# Mutations in a minibinder against a bacterial ACT domain protein

The binder covers a largely hydrophobic surface of a bacterial ACT domain protein, made up of two exposed strand edges and the helices and loops beside them. All structures and binding effects described here are computed; none is measured.

Target sequence: MALRGGTDLQELLASMEASVSEESFVFCCFPNGSIEALAEHHPLGLFWENEGLTAILSLESAGRAGVETEPSFRRISLAVHSSLEAVGLTAAISSALAEAGISANVVAAFYHDHIFVQDEKAELALDTLQALSRSAKLTLK

Starting 80-residue minibinder: SPVELLESYLDPEEREFVFILREGDEIETLRMDFKEMEDFMRQGPVQIGPGVEARPMLLWDDEDDNWNPAQLLRFLDDDR

Two binder strands pair with the target backbone, one along target Leu44 to Trp48 and the other along target Val106 to Ala108. A binder helix covers target Ile35 and Trp48. Each mutant is built on, and compared with, the running best, initially the starting design. Residues belong to the binder unless assigned to the target.

## 1. L58H

L58H is predicted to be strongly affinity-lowering. Leu58 lies in a strand and forms a backbone hydrogen bond with target Leu46, whereas the mutant cannot be placed reliably. Histidine could make the same bond, so its polar ring is the likely difficulty.

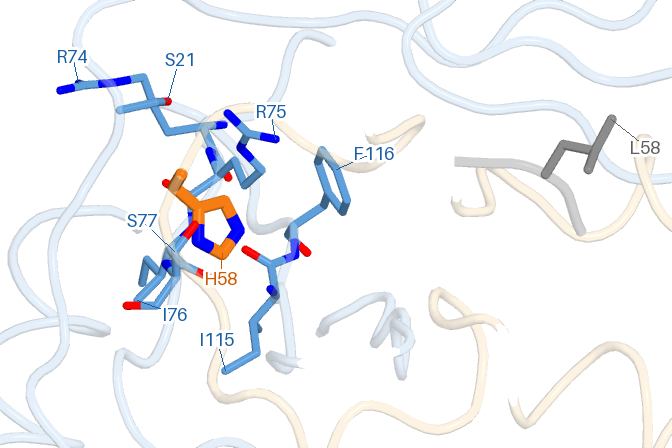
L58H laid onto the earlier pose, with target Arg75, Ile76 and Phe116 (old side chain gray, new orange, target residues blue). The close-ups each come from a single predicted structure, whose polar contacts are dashed; the text counts only contacts that most of the models share.

## 2. L59E

Modelling L59E suggests much poorer binding. Leu59, next along the strand, rests against target Leu44 and Val107. With glutamate, no dependable binding arrangement emerges, probably because burying a charge in this nonpolar patch is costly.

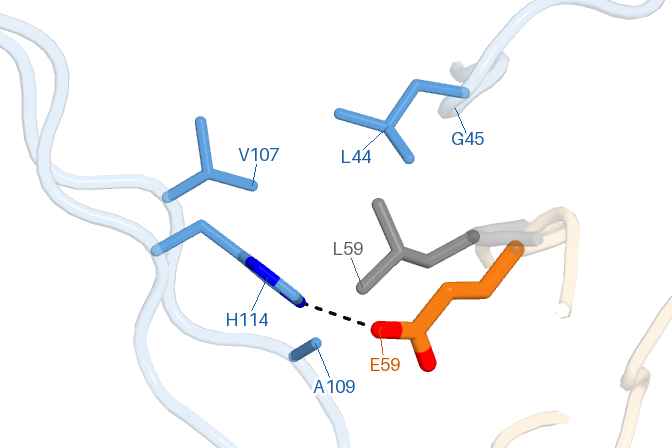
L59E with target Leu44, Val107 and His114.

## 3. M57G

With M57G, the binder is expected to grip about as tightly as the running best. Met57 reaches from the same strand to target Gly45, Phe47 and Val107; glycine only grazes the surface. Arg55 trades target Phe47 and Trp48 for target Glu49, while Asp61 and Asp64 gain contacts with target Tyr111, perhaps offsetting the losses. The mutation is not retained.

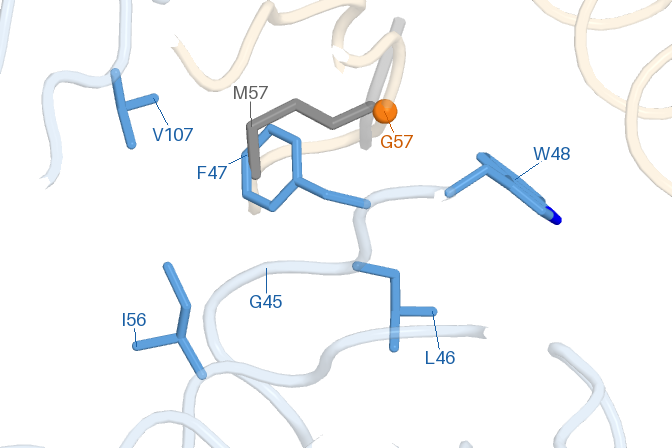
M57G with target Gly45, Phe47 and Val107.

## 4. R42K/D62E

R42K/D62E seems to help predicted binding and becomes the running best. In the helix, Lys42 lies against target Trp48 as arginine did. Loop residue Asp62 brushes target Arg75, Glu62 has no lasting contact, and Asn68 newly meets target Phe110. Both mutations conserve charge, and neither can be credited separately.

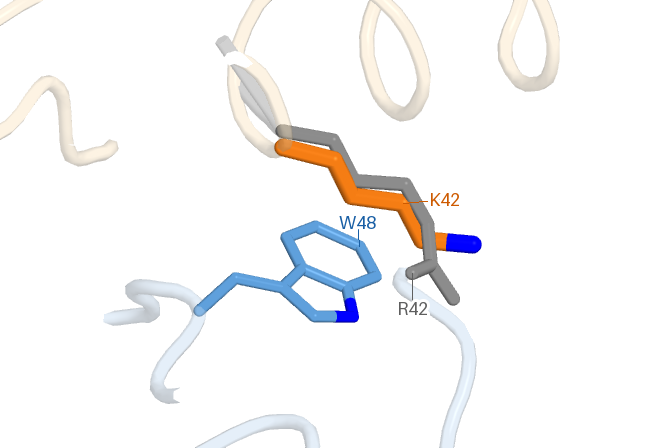
R42K with target Trp48.

## 5. M57V/R74E

M57V/R74E is predicted to be affinity-lowering. Val57 keeps target Phe47 but loses target Gly45 and Val107. Position 74 has no stable target contact with either side chain. Since glycine is tolerated at 57, lost packing is an incomplete explanation; valine's branching or the charge reversal at 74 may matter.

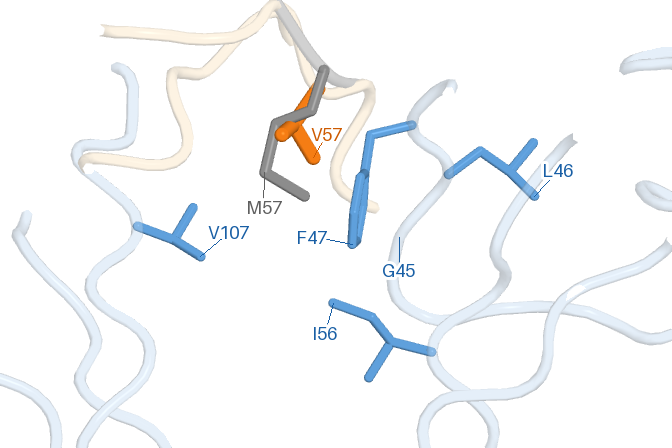
M57V with target Gly45, Phe47 and Val107.

## 6. E38Y/L59F

Calculations on E38Y/L59F suggest poorer binding. Helix residue Glu38 touches target Ser34, Ile35 and Trp48 and hydrogen-bonds to the backbone of target Ile35. Tyrosine loses that bond and the serine contact, and Met37 leaves target Ile35. Phe59 keeps target Leu44 and adds target Val107, Ala109, His114 and Phe116, apparently without making up the deficit.

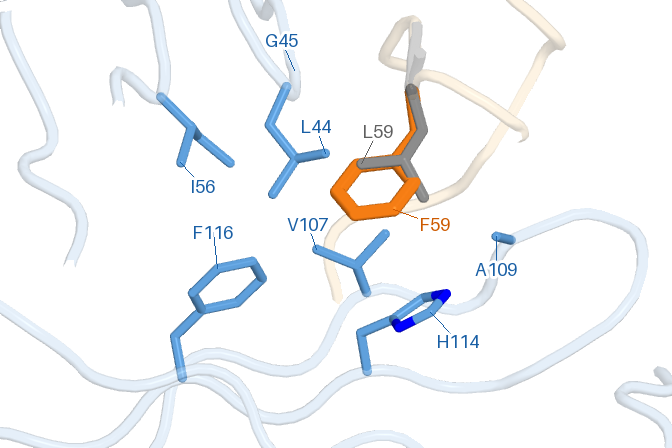
L59F with target Leu44, Val107, His114 and Phe116.

## 7. L58E

Once L58E is made, the binder is expected to grip far more loosely. In the running best, Leu58 contacts target Ile35 besides pairing with target Leu46; the mutant has no reliable placement. Together with L58H, this suggests that the position needs a nonpolar side chain.

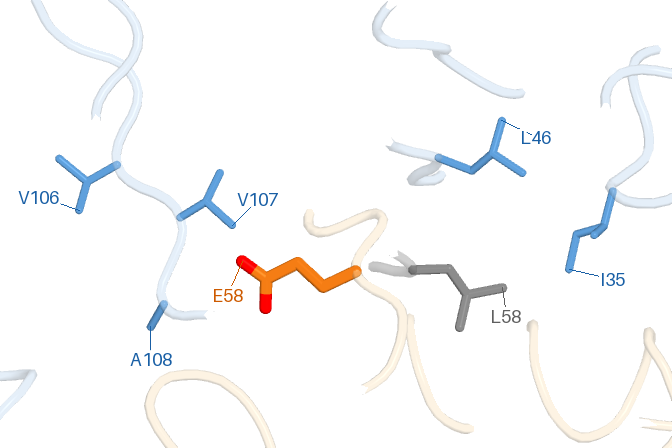
L58E laid onto the earlier pose, with target Ile35 and Leu46.

## 8. K42I/P56A

K42I/P56A appears to hurt predicted binding severely. Ile42 still meets target Trp48, and Ala56, like the strand proline it replaces, only skims target Phe47. The contacts do not explain the loss, which could come from either mutation.

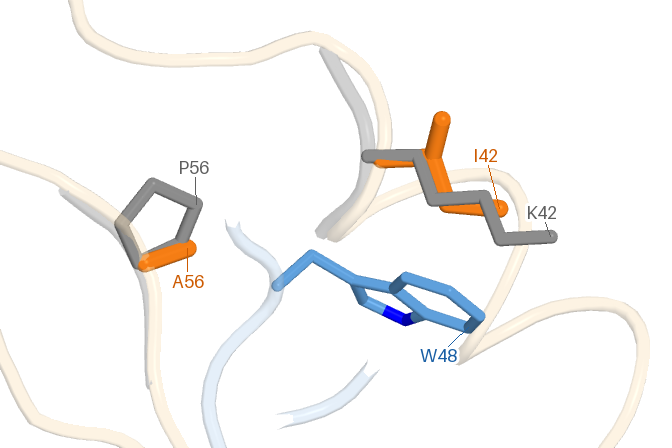
K42I/P56A with target Trp48.

## 9. E38Y

E38Y alone is computed to be strongly affinity-lowering. Tyr38 touches only target Ile35, giving up the backbone hydrogen bond and target Ser34 and Trp48; Met37 also loses its contact. A bulky ring probably cannot replace the carboxylate here. The milder loss with E38Y/L59F suggests that Phe59 partly compensates in that mutant.

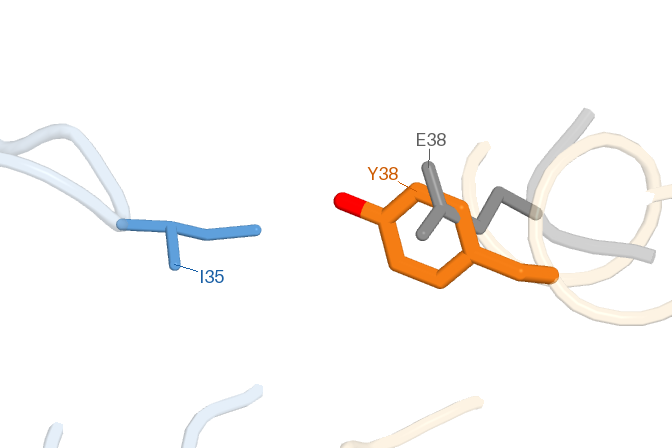
E38Y with target Ile35, the old binder laid onto the new pose.

## 10. R15G/L73K

Modelling R15G/L73K points to poorer binding. Glycine removes the salt bridge from Arg15 to target Glu36 and may loosen its own strand. Lys73 preserves leucine's backbone pairing with target Val106 and contacts with target Thr90 and Ala108, but loses packing against that valine. Either mutation could be responsible.

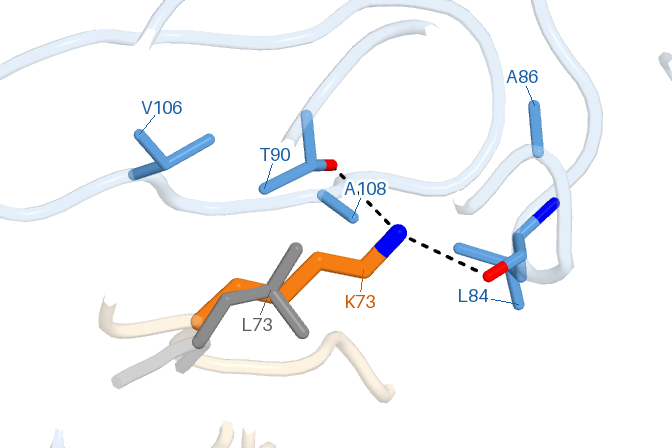
L73K with target Thr90, Val106 and Ala108.

## 11. D64R

With D64R, the binder is predicted to grip more tightly, and the mutation is carried forward. Asp64 scarcely reaches target Tyr111 from its loop, whereas Arg64 both lies against it and hydrogen-bonds to it. Arginine's length and flat guanidinium group plausibly suit this aromatic partner.

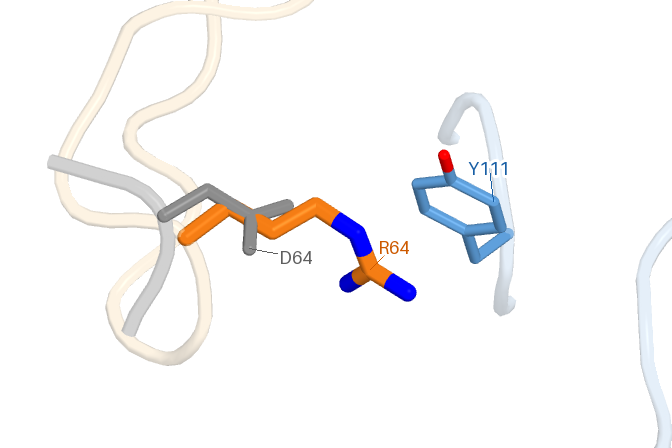
D64R with target Tyr111.

## 12. F34Y

F34Y seems to help computed binding and joins the running best. Either ring at this helix position covers target Ile35 and Glu36, while Phe17 replaces Met37 against target Ile35. The hydroxyl makes no evident bond to the target, so subtle repacking may underlie the gain.

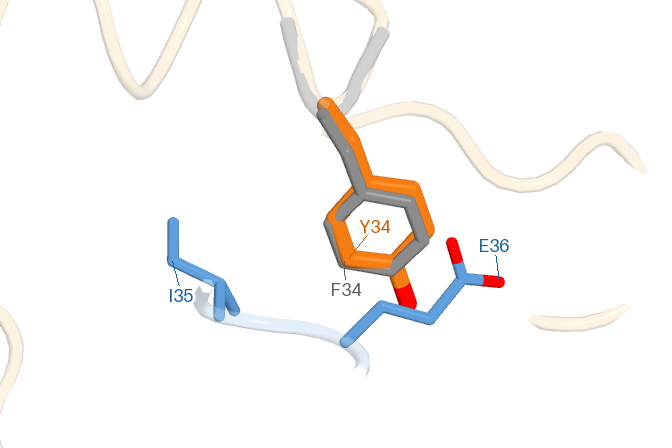
F34Y with target Ile35 and Glu36.

## 13. L5S/F75D

L5S/F75D is predicted to lower affinity. Ser5 keeps leucine's contact with target Phe110, which Pro69 now also meets. Strand residue Phe75 covers target Val106 and the target helix at Thr90, Ala91 and Ser94; aspartate holds none of these. Lost hydrophobic coverage is the likelier cause, although the mutations are not separated.

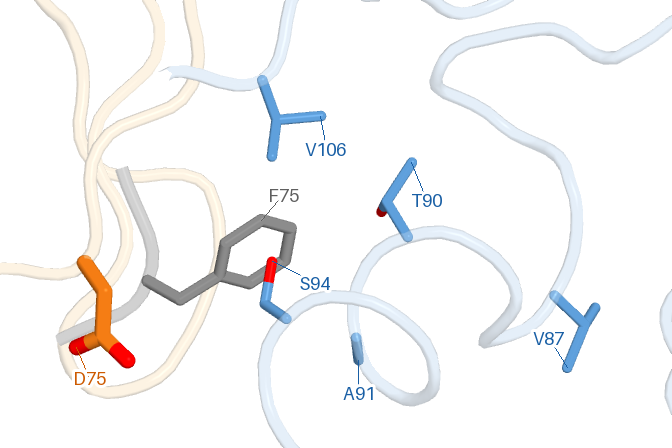
F75D with target Thr90, Ala91, Ser94 and Val106.

## 14. E38D

Calculations on E38D suggest essentially unchanged binding, and Glu38 stays. Aspartate preserves glutamate's contacts, including the bond to the backbone of target Ile35. It adds a hydrogen bond to target Trp48, and Met37 regains target Ile35, without clear benefit. The carboxylate seems to matter more than side-chain length.

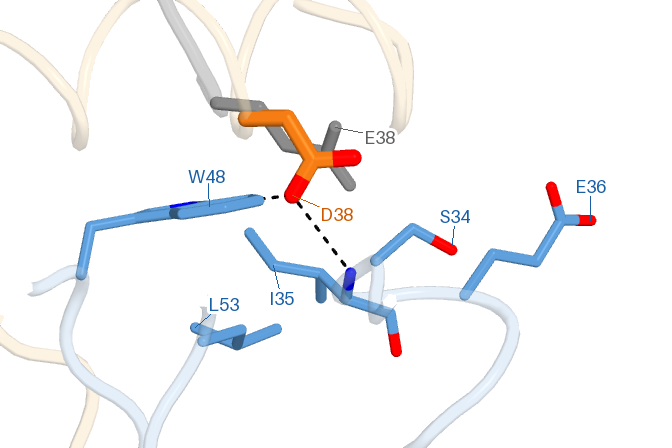
E38D with target Ser34, Ile35 and Trp48.

## 15. W67I/Q71L

After W67I/Q71L, the binder is expected to hold the target far more loosely. Trp67 extends from its strand to target Pro43 and Leu46, and isoleucine loses both. Leu71 retains glutamine's contact with target Leu84 and backbone pairing with target Ala108. The missing indole is the more probable cause; a regained Met37 contact and a salt bridge from Glu62 to target Arg75 do not compensate.

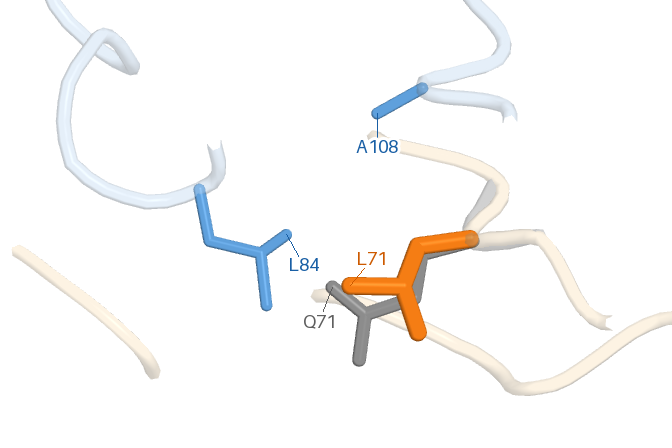
Q71L with target Leu84 and Ala108.

## 16. K42F

K42F appears to hurt predicted binding greatly. Phe42 still touches target Trp48, while Met37 gains target Ile35 and Glu62 gains target Arg75, so the contacts leave the loss unexplained. Considered with K42I/P56A, it suggests a preference for a flexible, positively charged side chain beside the target's indole.

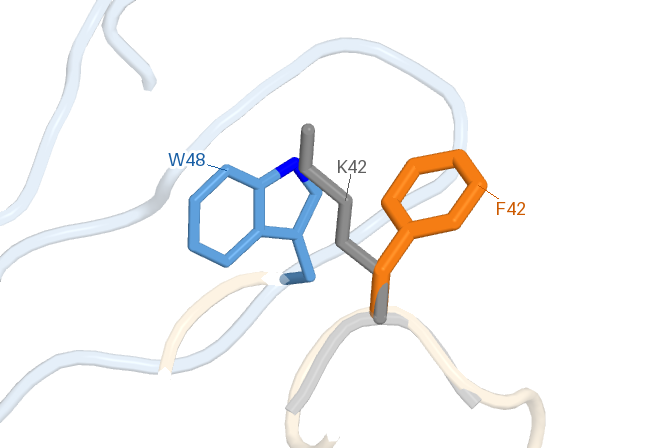
K42F with target Trp48.

## 17. W67F

W67F is computed to be affinity-lowering. Phe67 keeps target Pro43 and Leu46 and adds target Ile35 and Ala39, but the binder shifts. Leu59 moves from target Leu44 to target Ala109, Asn68 leaves target Phe110, and Ala70 leaves target Ala109. Tryptophan's larger ring may help keep these strands seated.

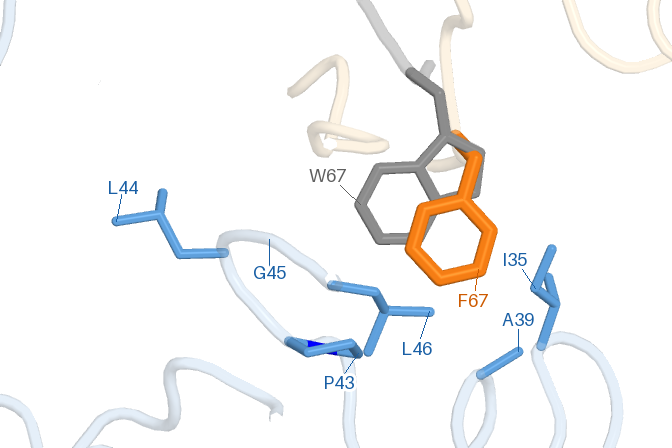
W67F with target Ile35, Ala39, Pro43 and Leu46.

## 18. N68V/P69Y

Modelling N68V/P69Y suggests better binding, and both mutations are kept. Val68 gives up asparagine's contact with target Phe110 and only brushes target Tyr111. Where Pro69 made glancing contacts, Tyr69 forms a backbone hydrogen bond with target Phe110. Replacing proline frees a backbone amide and may extend the strand pairing, though neither mutation is tested alone.

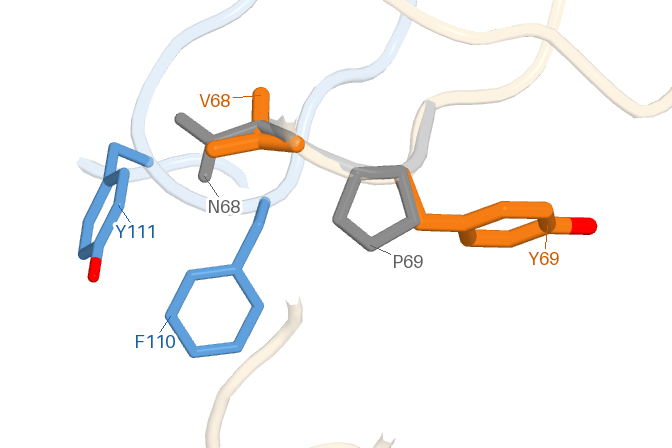
N68V/P69Y with target Phe110 and Tyr111.

## Final design

The overall best carries F34Y/R42K/D62E/D64R/N68V/P69Y. It is predicted to bind far better than the starting design, through a confidently modelled interface.

Final sequence: SPVELLESYLDPEEREFVFILREGDEIETLRMDYKEMEDFMKQGPVQIGPGVEARPMLLWDEERDNWVYAQLLRFLDDDR

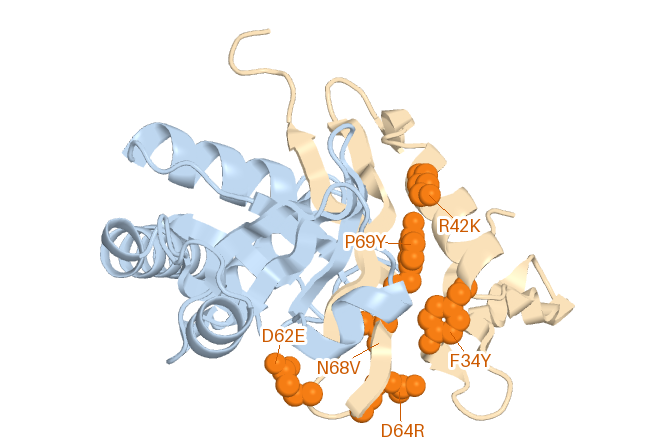
The final complex, with the target pale blue, the binder pale orange and side chains that differ from the start as orange spheres.

## What the target favors

The predictions favor backbone pairing along both target edges: Leu58 and Trp60 with target Leu46 and Leu44, and Tyr69, Gln71 and Leu73 with target Phe110, Ala108 and Val106. Nonpolar side chains accompany this pairing, notably Leu58, Leu59 and Trp67, and probably Leu73 and Phe75.

In the helix, they favor tyrosine at 34, a carboxylate at 38 for the backbone of target Ile35, and lysine or arginine at 42 beside target Trp48. In the loop, arginine at 64 suits target Tyr111.

They disfavor histidine or glutamate at 58, glutamate at 59, tyrosine at 38, hydrophobic replacements at 42 and smaller side chains at 67. Paired mutations argue more tentatively against charges at 73 and 75, removal of Arg15 and proline at 69.